Researcher: A lysine on an edge strand of the dynein light chain stands out, because the starting antibody's light chain meets it with two aspartates. I'd like to learn what this site rewards. Numbers run sequentially along each chain shown, and HC or LC marks every antibody residue.
Target, dynein light chain: MAAYNKAVIKSVDLSDVMQQDAVDVAKEAVSRNVIERDIATYIKAEFDLKYSHTWHCVAGQNHGNYFTYEARHFIHFMLGHLSLLLFKAG
Starting antibody, heavy then light variable domain: VH: EVQLVESGGGLVQPGGSLRLSCAASGFNLYHFAMHWVRQAPGKGLEWVASIRIRSGRTSYADSVKGRFTISADTSKNTAYLQMNSLRAEDTAVYYCARELTVYDVEGRTIISLLYWGQGTLVTVSS VL: DIQMTQSPSSLSASVGDRVTITCRASQSIYDSVAWYQQKPGKAPKLLIYSTDDLESGVPSRFSGSRSGTDFTLTISSLQPEDFATYYCQQGYDYPPLTFGQGTKVEIK

Structure prediction before any mutation:
């Protein structure tokens, strides 16, 4: 049984509703998927469907994030030990 | 490195006004909520006000509603507390703090205060 | 507003002692407690958030736990630098955030 963890917000430029959605979608993604790439793909796909494309998601152990604070519409959070960055391109 | 630096405290007479500043460095204020917390001499901590910068949403303790206004200037990466109609019971060290937001396992929001400034003393005395 | 009743208001203990500080919330707040340490003349410092999560750089001798509406901060082996006042804070029913009245820990 996959254990859900707390989500710790590191930085965000999303509405409160979208912030909650990002956390909820990420919890679902980790319940369905083990591999980090599959988790990121799930989150991107759900946000593309709900909030129009184009979203990108990076999942990992927080290895030197490429993300800059100049990007519009983003969230960086920890779900347990997993680092998640979700942002809208363009 | 994250730093918060308060300024603007001082001695003021009852009914007077002061504006406190909280200059932030090491992070973009726009992406966070900022809080003011005060501590009367020899007393505990009392939450005063908050602002979620992106939305502009503000909240106030009942003891300061209608007298205090929290605001921010993102171009200066600085939050402010405008204090009007000051009373003796407003005498305190005023801290600014940056929020830490956690969602629990059930999705409920948990708020704590991660980074704090050094504080600035406000004394309201005749 | 949620009241946080903190006990004891002060205590004296020896280096190496296990110290326990308790906060009771006036209603259910789930895991929504933070603990702060404040040394004289300094700002508070976040030790523990969301009941039992240790903030970065905080020594592992600090831990938090919950039983219902009772929350506990434990220092497993008190050190000289742990002389301070400790505050709990609820972060569930906001606004306002509310704090316990503090516990002053003195080292004998």
């Amino acid at each position: 049984m996959a254990a859900y963890n707390k989500a710790v917000i590191k930085s965000v430029d999303l509405s409160d509703v979208m912030q909650q959605d990002a956390v909820d979608v990420a919890k679902e993604a980790v319940s369905r998927n083990v591999i980090e790439r599959d988790i990121a793909t799930y989150i991107k796909a759900e946000f593309d469907l709900k909030y129009s494309h184009t979203w990108h998601c990076v999942a990992g152990q927080n290895h030197g994030n490429y993300f800059t604070y100049e990007a519009r519409h983003f969230i960086h959070f920890m779900l347990g030990h997993l680092s998640l960055l979700l942002f809208k391109a363009g | 490195e994250v730093q918060l630096v308060e300024s603007g405290g001082g001695l003021v007479q009852p009914g007077g006004s002061l504006r406190l500043s909280c200059a932030a460095s090491g992070f973009n204020l726009y992406h966070f909520a900022m809080h003011w917390v005060r501590q009367a001499p020899g007393k505990g901590l009392e939450w005063v006000a908050s602002i979620r910068i992106r939305s502009g949403r503000t909240s106030y303790a009942d003891s300061v509603k209608g007298r205090f206004t929290i605001s921010a200037d993102t171009s200066k990466n600085t939050a402010y507390l405008q204090m009007n109609s000051l009373r003796a019971e407003d005498t305190a060290v005023y801290y600014c703090a940056r929020e830490l937001t956690v969602y629990d396992v059930e999705g409920r929001t948990i708020i704590s205060l991660l980074y704090w400034g050094q504080g600035t003393l406000v004394t309201v005395s005749s | 507003d949620i009241q946080m009743t903190q006990s004891p208001s002060s205590l004296s203990a020896s280096v190496g002692d296990r110290v326990t500080i308790t906060c009771r919330a006036s209603q259910s707040i789930y895991d929504s407690v933070a603990w702060y340490q404040q040394k004289p003349g300094k700002a508070p410092k976040l030790l523990i958030y969301s009941t039992d999560d240790l903030e970065s750089g905080v020594p592992s001798r600090f831990s938090g736990s919950r039983s219902g509406t009772d929350f506990t901060l434990t220092i497993s082996s008190l050190q000289p630098e742990d002389f301070a006042t400790y505050y709990c804070q609820q972060g569930y029913d906001y606004p306002p955030l509310t704090f316990g009245q503090g516990t002053k820990v003195e080292i004998k």

Modeller: That lysine is target Lys6, paired with LC Asp52 and LC Asp53. Along the neighbouring strand, HC Thr101 and HC Tyr103 form paired backbone hydrogen bonds with target Ile9 and Ala7, while HC Arg54 and HC Arg57 form salt bridges with target Asp13 and Asp16. The structures are models, and whether a mutation strengthens, weakens or preserves binding is also a computed judgement, not a measurement.

Researcher: The first candidate carries HC Arg52→Lys in CDR-H2 and HC Val102→Thr in CDR-H3. How does it fare?

Modeller: Predicted binding is stronger, so both mutations enter the running best. Arg52 only grazes target Asp16, whereas Lys52 forms a salt bridge with it. Val102 rests on target Lys6 and Val8; Thr102 keeps only Val8. HC Tyr103 also gains contact with Ala7, and the backbone of HC Gly107 now hydrogen-bonds Gln20. The new charge pair may help, but the two mutations aren't separated.

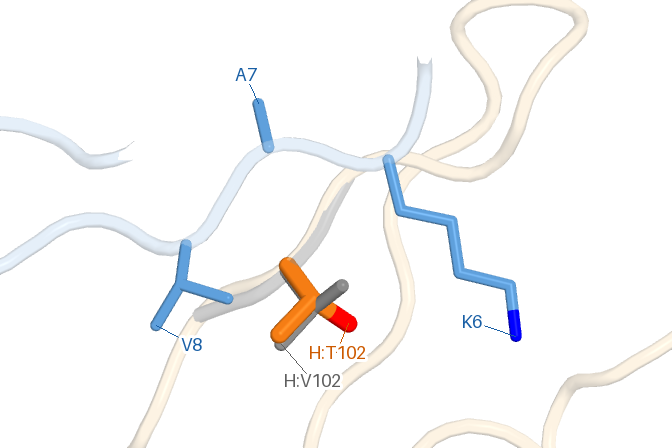
HC Val102→Thr beside target Lys6, Ala7 and Val8, with the old side chain gray, the new one orange and the target residues blue. Here and below, any dashes link polar atoms that lie close in one sampled model; the text follows the consensus of the predictions, so the two can differ.

Researcher: Next, HC Phe32→Tyr in CDR-H1 with LC Asp53→Glu in CDR-L2?

Modeller: Predicted binding is about the same, and the running best stands. Phe32 lies against target Lys10 and Ser11; Tyr32 keeps Ser11 and hydrogen-bonds the backbone of Lys10. Glu53 preserves the salt bridge with Lys6. Both replacements probably pass because one stays aromatic and the other stays negative.

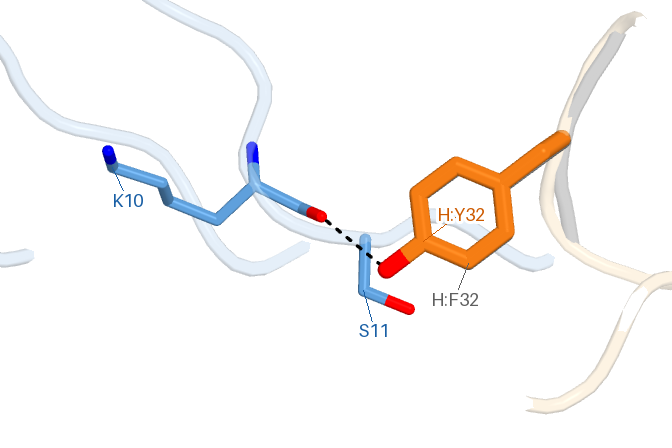
HC Phe32→Tyr beside target Lys10 and Ser11.

Researcher: What about two CDR-H3 mutations, HC Asp104→Glu and HC Thr109→Asp?

Modeller: Much weaker predicted binding, so neither is kept. In the running best, the backbone of Asp104 hydrogen-bonds target Lys27, and Thr109 lightly touches Gln20. The model finds no reliable placement for the candidate, so there are no new contacts to explain the drop or to show which mutation matters more.

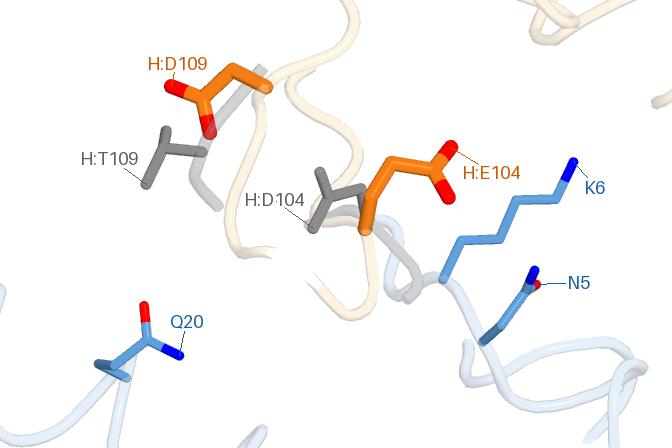
HC Asp104→Glu and HC Thr109→Asp near target Asn5, Lys6 and Gln20.

Researcher: And HC Asn28→Tyr in CDR-H1 with HC Gly107→Tyr in CDR-H3?

Modeller: This candidate is predicted to bind much more weakly, and the running best is unchanged. Asn28 sits lightly near target Tyr69, while Gly107 offers its backbone to Gln20. Again the predicted pose can't be trusted. A tyrosine is far bulkier than glycine, so crowding at 107 is a plausible cause, though Tyr28 could contribute.

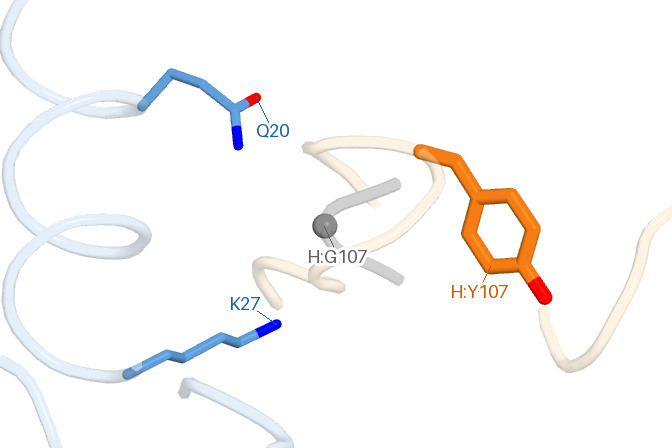
HC Gly107→Tyr laid onto the earlier design's pose, near target Gln20 and Lys27.

Researcher: Staying in CDR-H3, how do HC Leu100→Phe and HC Tyr103→Phe do together?

Modeller: Predicted binding falls a long way, and both are dropped. Leu100 only brushes target Val8 and Ile9. Tyr103 does much more: besides its backbone pairing with Ala7, it covers Ala7, Ile9, Gln20 and Val23 and hydrogen-bonds Gln19. Phenylalanine lacks the hydroxyl for that last bond, which may matter, but the variant's placement is too uncertain to read.

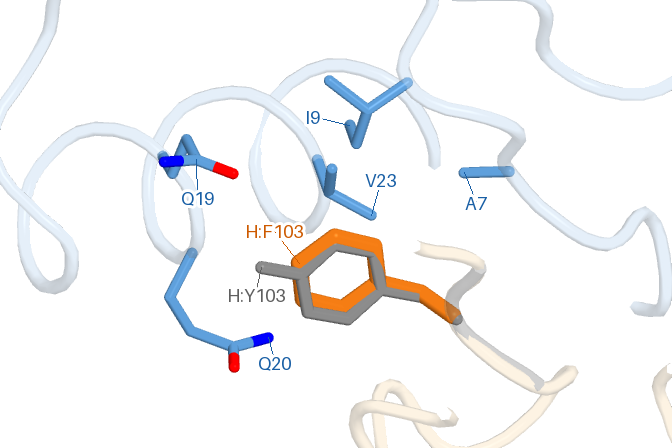
HC Tyr103→Phe among target Ala7, Ile9, Gln19, Gln20 and Val23.

Researcher: Now HC Lys52→Glu in CDR-H2, with HC Val105→Ile in CDR-H3?

Modeller: Much weaker, by prediction, so Lys52 and Val105 stay. Glu52 puts a negative charge close to target Asp16, where Lys52 had formed a salt bridge. Ile105 keeps Val105's contact with Asn5 and its backbone hydrogen bond to Lys27. That makes repulsion at 52 the likelier reason, although the pair was tested only together.

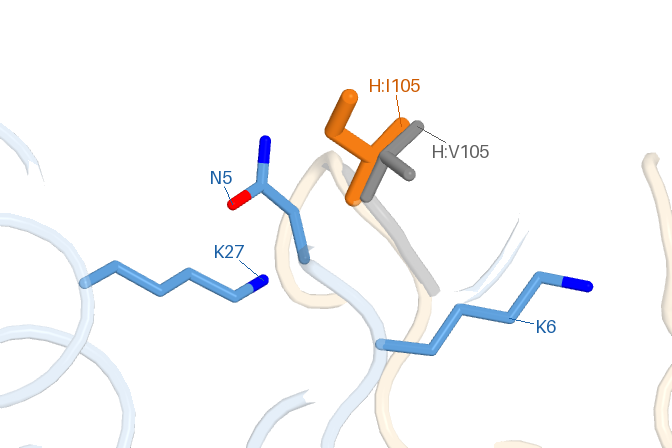
HC Val105→Ile beside target Asn5, Lys6 and Lys27.

Researcher: Two neighbours in CDR-H1 next: HC Tyr30→Arg and HC His31→Gln?

Modeller: Stronger predicted binding, and both join the running best. Tyr30 barely reaches target Asp13, but Arg30 forms a salt bridge with it and lies along Arg72, despite the like charge there. His31 touches Val12, Asp13 and Phe74 and hydrogen-bonds the backbone of Val12; Gln31 keeps Val12 and Phe74 and bonds the backbone of Thr68 instead. HC Asn28 now hydrogen-bonds the backbone of Tyr69. The added salt bridge is a reasonable explanation, but credit can't be divided.

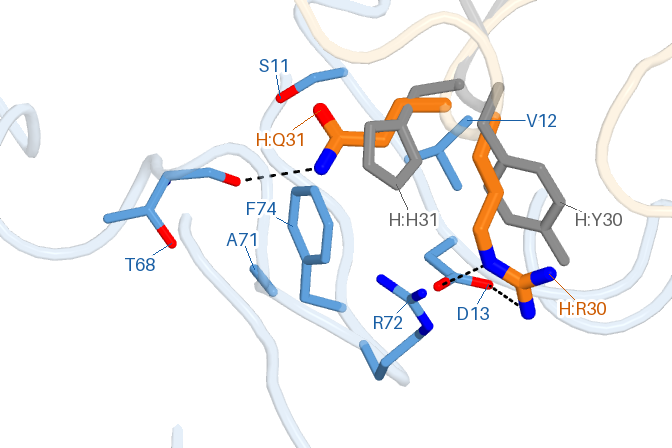
HC Tyr30→Arg and HC His31→Gln among target Ser11, Val12, Asp13, Thr68, Ala71, Arg72 and Phe74.

Researcher: From that new running best, what do HC Phe32→Met in CDR-H1 and HC Asp104→Glu in CDR-H3 do?

Modeller: Predicted binding becomes much weaker, and the running best holds. Met32 shifts from target Lys10 and Ser11 to Ile9. Glu104 loses the backbone hydrogen bond to Lys27, and so does neighbouring HC Val105, which also leaves Tyr4. Much of the CDR-H3 anchoring at Lys27 therefore goes, but the contacts don't say which mutation starts it.

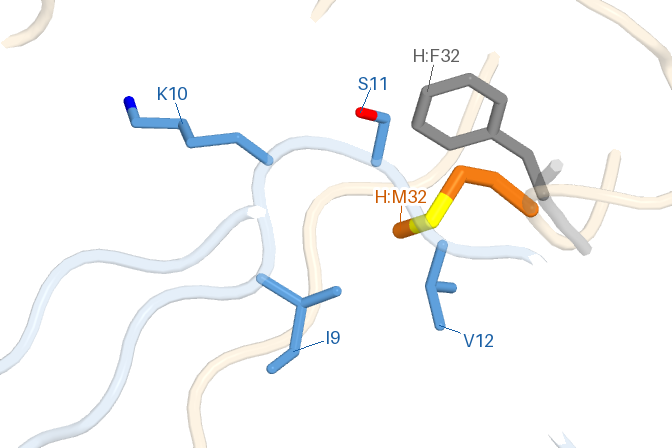
HC Phe32→Met near target Ile9, Lys10, Ser11 and Val12.

Researcher: How about HC Phe27→Met and HC Arg30→Trp, both in CDR-H1?

Modeller: Weaker, the prediction says, so Arg30 remains. Trp30 still hydrogen-bonds target Asp13 but loses the salt bridge and the contact with Arg72. Met27 loses Phe27's light touch on Tyr69, and HC Asn28 drops its bond to the Tyr69 backbone. Tryptophan has no positive charge to offer Asp13, a likely part of the cost.

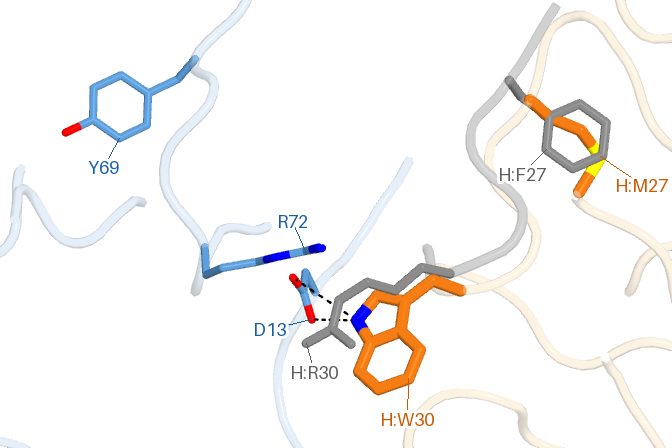
HC Arg30→Trp and HC Phe27→Met near target Asp13, Tyr69 and Arg72.

Researcher: Then HC Gln31→Val in CDR-H1 with HC Arg98→Asp in CDR-H3?

Modeller: Predicted binding is much weaker; neither is adopted. Val31 has no lasting contact, where Gln31 had touched target Val12 and Phe74 and bonded the Thr68 backbone. Asp98 loses only a slight contact with Lys10. Nearby, HC Asn28 and HC Arg30 let go of Tyr69 and Arg72. Valine can't make a side-chain hydrogen bond, which may explain part of the loss.

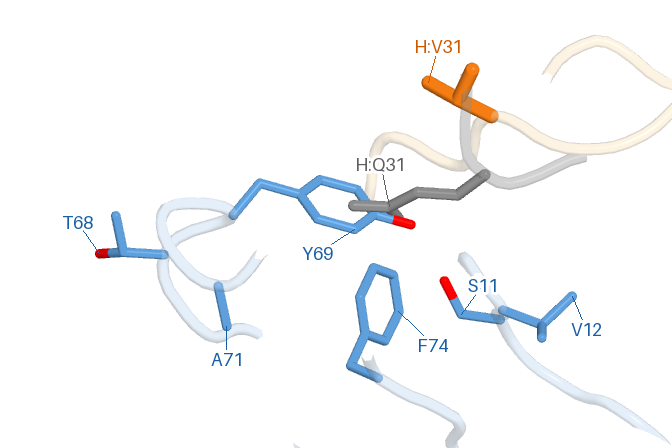
HC Gln31→Val among target Ser11, Val12, Thr68, Tyr69, Ala71 and Phe74.

Researcher: What happens with HC Phe32→Asp in CDR-H1 and LC Tyr49→Phe in the light-chain framework?

Modeller: The candidate is predicted to bind more weakly, so the running best stays put. Asp32 abandons target Lys10 and Ser11, while Phe49 gains contact with Val8. That gain evidently doesn't compensate. A small, charged side chain is a poor stand-in for an aromatic ring, the probable weakness here.

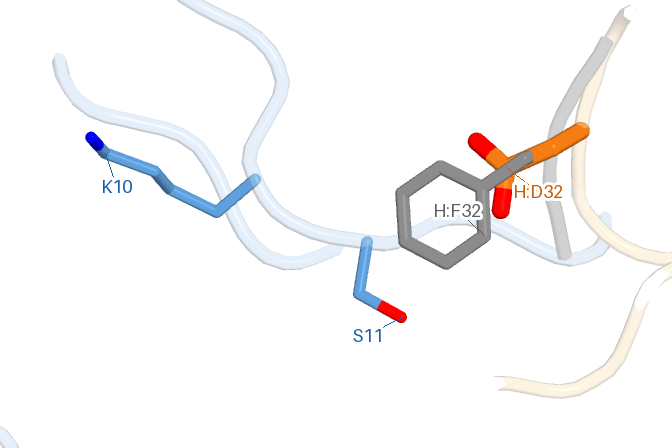
HC Phe32→Asp beside target Lys10 and Ser11.

Researcher: And HC Asn28→Asp in CDR-H1 with HC Tyr103→Leu in CDR-H3?

Modeller: Much weaker predicted binding, and both are rejected. Leu103 keeps the backbone pairing with target Ala7, but its side chain reaches only Val23; the contacts with Ile9 and Gln20 and the bond to Gln19 go. Asp28 loses Tyr69, and HC Arg30 loses its salt bridge with Asp13. Leucine is smaller than tyrosine and has no hydroxyl, so lost coverage at 103 may contribute.

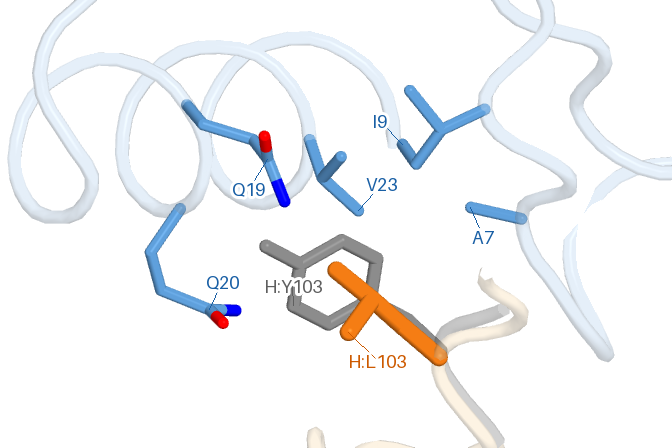
HC Tyr103→Leu among target Ala7, Ile9, Gln19, Gln20 and Val23.

Researcher: HC Gln31→Val returns, now with LC Asp53→Arg in CDR-L2. What is the verdict?

Modeller: Predicted binding drops sharply, leaving the running best as it was. The model can't place this candidate dependably, so its contacts aren't informative. Arg53 would replace a negative partner of target Lys6 with a positive one, an unfavourable exchange, but Val31 may share the blame.

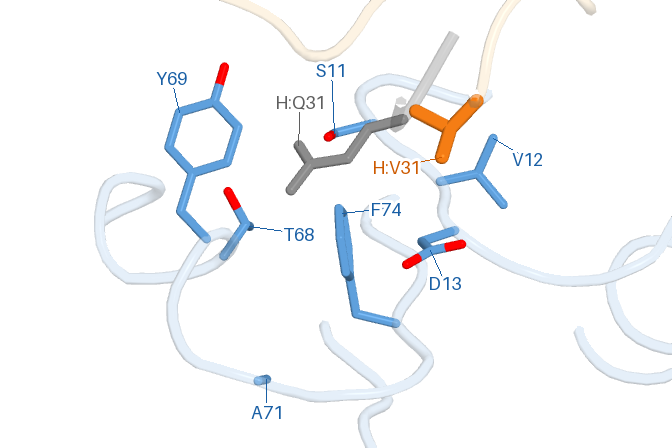
HC Gln31→Val among target Ser11, Val12, Asp13, Thr68, Tyr69, Ala71 and Phe74.

Researcher: What of HC Lys52→Thr in CDR-H2 and HC Arg98→Met in CDR-H3?

Modeller: Weaker predicted binding, so Lys52 is retained. Thr52 gives up the salt bridge with target Asp16 and the hydrogen bond to Gln19. HC Arg54 swings over to both residues, but gives up its own salt bridge with Asp13. Met98 loses a light touch on Lys10. Threonine is short and uncharged, which plausibly leaves this acidic patch underserved.

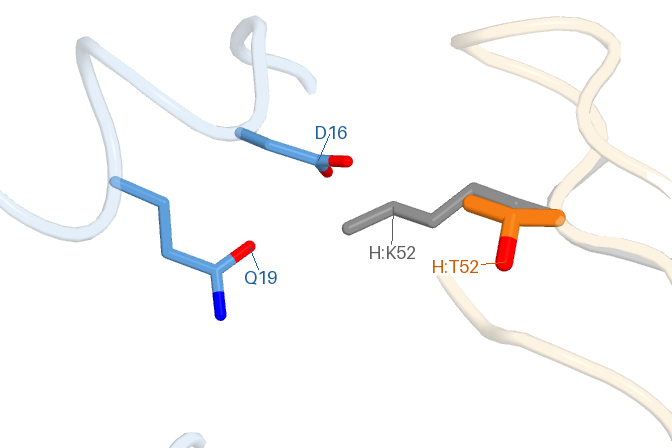
HC Lys52→Thr beside target Asp16 and Gln19.

Researcher: Consider HC Gln31→Met in CDR-H1 with HC Thr101→Ser in CDR-H3.

Modeller: The prediction is much weaker binding, and neither mutation is kept. Met31 holds target Val12 but loses Phe74 and the Thr68 backbone. Ser101 retains all of Thr101's contacts with Ile9. Suspicion therefore falls on 31, where methionine can't replace glutamine's polar group, though the pair leaves this unproven.

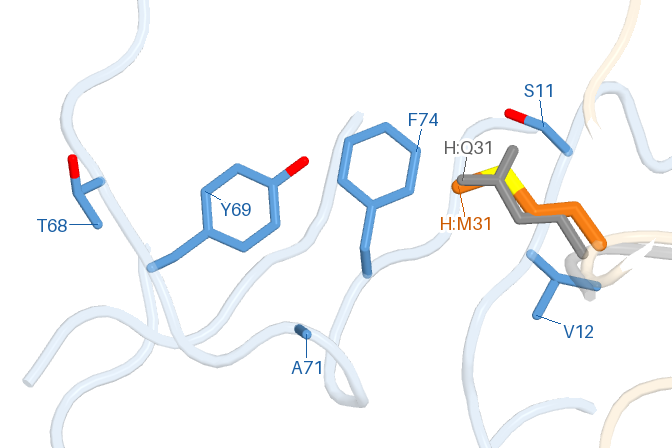
HC Gln31→Met among target Ser11, Val12, Thr68, Tyr69, Ala71 and Phe74.

Researcher: How do HC Asn28→Ser in CDR-H1 and HC Thr102→Val in CDR-H3 compare?

Modeller: No real change in predicted binding, so the running best is kept. Ser28 still touches target Tyr69 but loses the hydrogen bond to its backbone. Val102 settles more firmly on Lys6 and Val8 than Thr102 does. A small loss and a small gain may cancel.

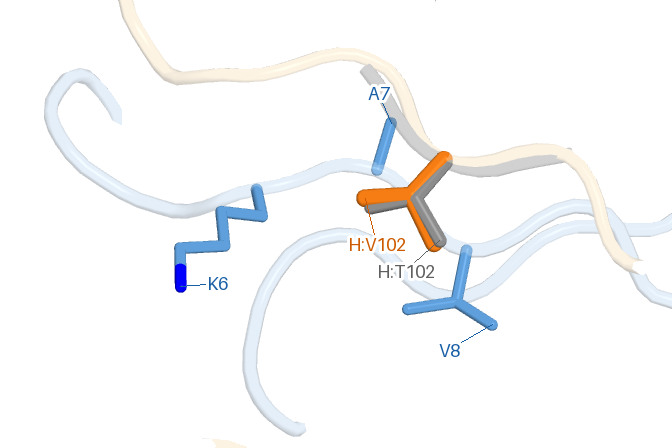
HC Thr102→Val beside target Lys6, Ala7 and Val8.

Researcher: And two CDR-H1 mutations, HC Asn28→Gln with HC Phe32→Leu?

Modeller: Predicted binding is weaker, and neither replaces the original. Gln28 has no steady contact with target Tyr69. Leu32 leaves Lys10 and Ser11 and merely skims Val12. HC Gln31 picks up a bond to Ser11, while HC Arg30 leaves Arg72. Leucine lacks the flat aromatic ring of phenylalanine, a possible factor.

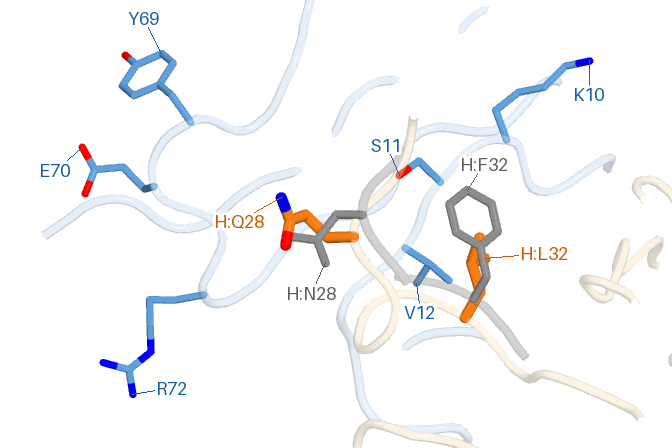
HC Asn28→Gln and HC Phe32→Leu near target Lys10, Ser11, Val12, Tyr69, Glu70 and Arg72.

Researcher: What about HC Thr101→Glu in CDR-H3 with LC Asp53→Asn in CDR-L2?

Modeller: Weaker again in the prediction, so the running best stands. Glu101 keeps the pairing with target Ile9 and even adds a hydrogen bond to Gln19. Asn53 only hydrogen-bonds Lys6, where Asp53 forms a salt bridge. Losing that negative charge is a likely cost, but HC Gly107 also loses its bond to Gln20.

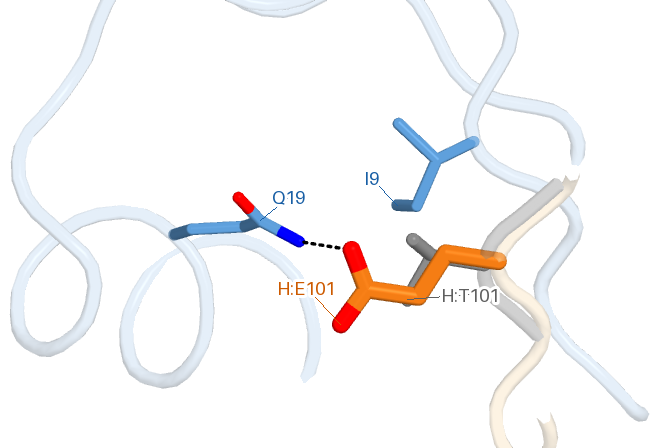
HC Thr101→Glu beside target Ile9 and Gln19.

Researcher: Which design is the overall best?

Modeller: The one with HC Tyr30→Arg, His31→Gln, Arg52→Lys and Val102→Thr. Its predicted binding is much stronger than the starting antibody's.
Best design, heavy then light variable domain: VH: EVQLVESGGGLVQPGGSLRLSCAASGFNLRQFAMHWVRQAPGKGLEWVASIKIRSGRTSYADSVKGRFTISADTSKNTAYLQMNSLRAEDTAVYYCARELTTYDVEGRTIISLLYWGQGTLVTVSS VL: DIQMTQSPSSLSASVGDRVTITCRASQSIYDSVAWYQQKPGKAPKLLIYSTDDLESGVPSRFSGSRSGTDFTLTISSLQPEDFATYYCQQGYDYPPLTFGQGTKVEIK

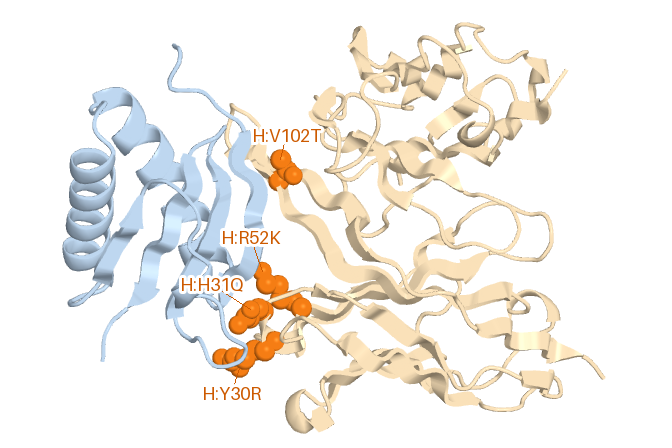
The whole final complex, with the target pale blue, the binder pale orange and the side chains that differ from the start as orange spheres.

Researcher: So what does this target want from a binder?

Modeller: The predictions favor charge matched to charge. Target Asp13 and Asp16 call for positive side chains, supplied by HC Arg30, Lys52, Arg54 and Arg57; acid at 52 looks especially poor. Target Lys6 calls for acid at LC 53, where aspartate and glutamate both serve, and LC Asp52 adds another.

In CDR-H3, they favor keeping HC Tyr103, whose ring and hydroxyl both find partners, along with Asp104 and Gly107, though every test there came with a second mutation. HC 102 tolerates threonine or valine. In CDR-H1, HC 32 favors an aromatic, phenylalanine or tyrosine, and HC 31 favors glutamine over valine or methionine. At HC 28, asparagine or serine seems acceptable, while larger or charged replacements appear only in weaker candidates.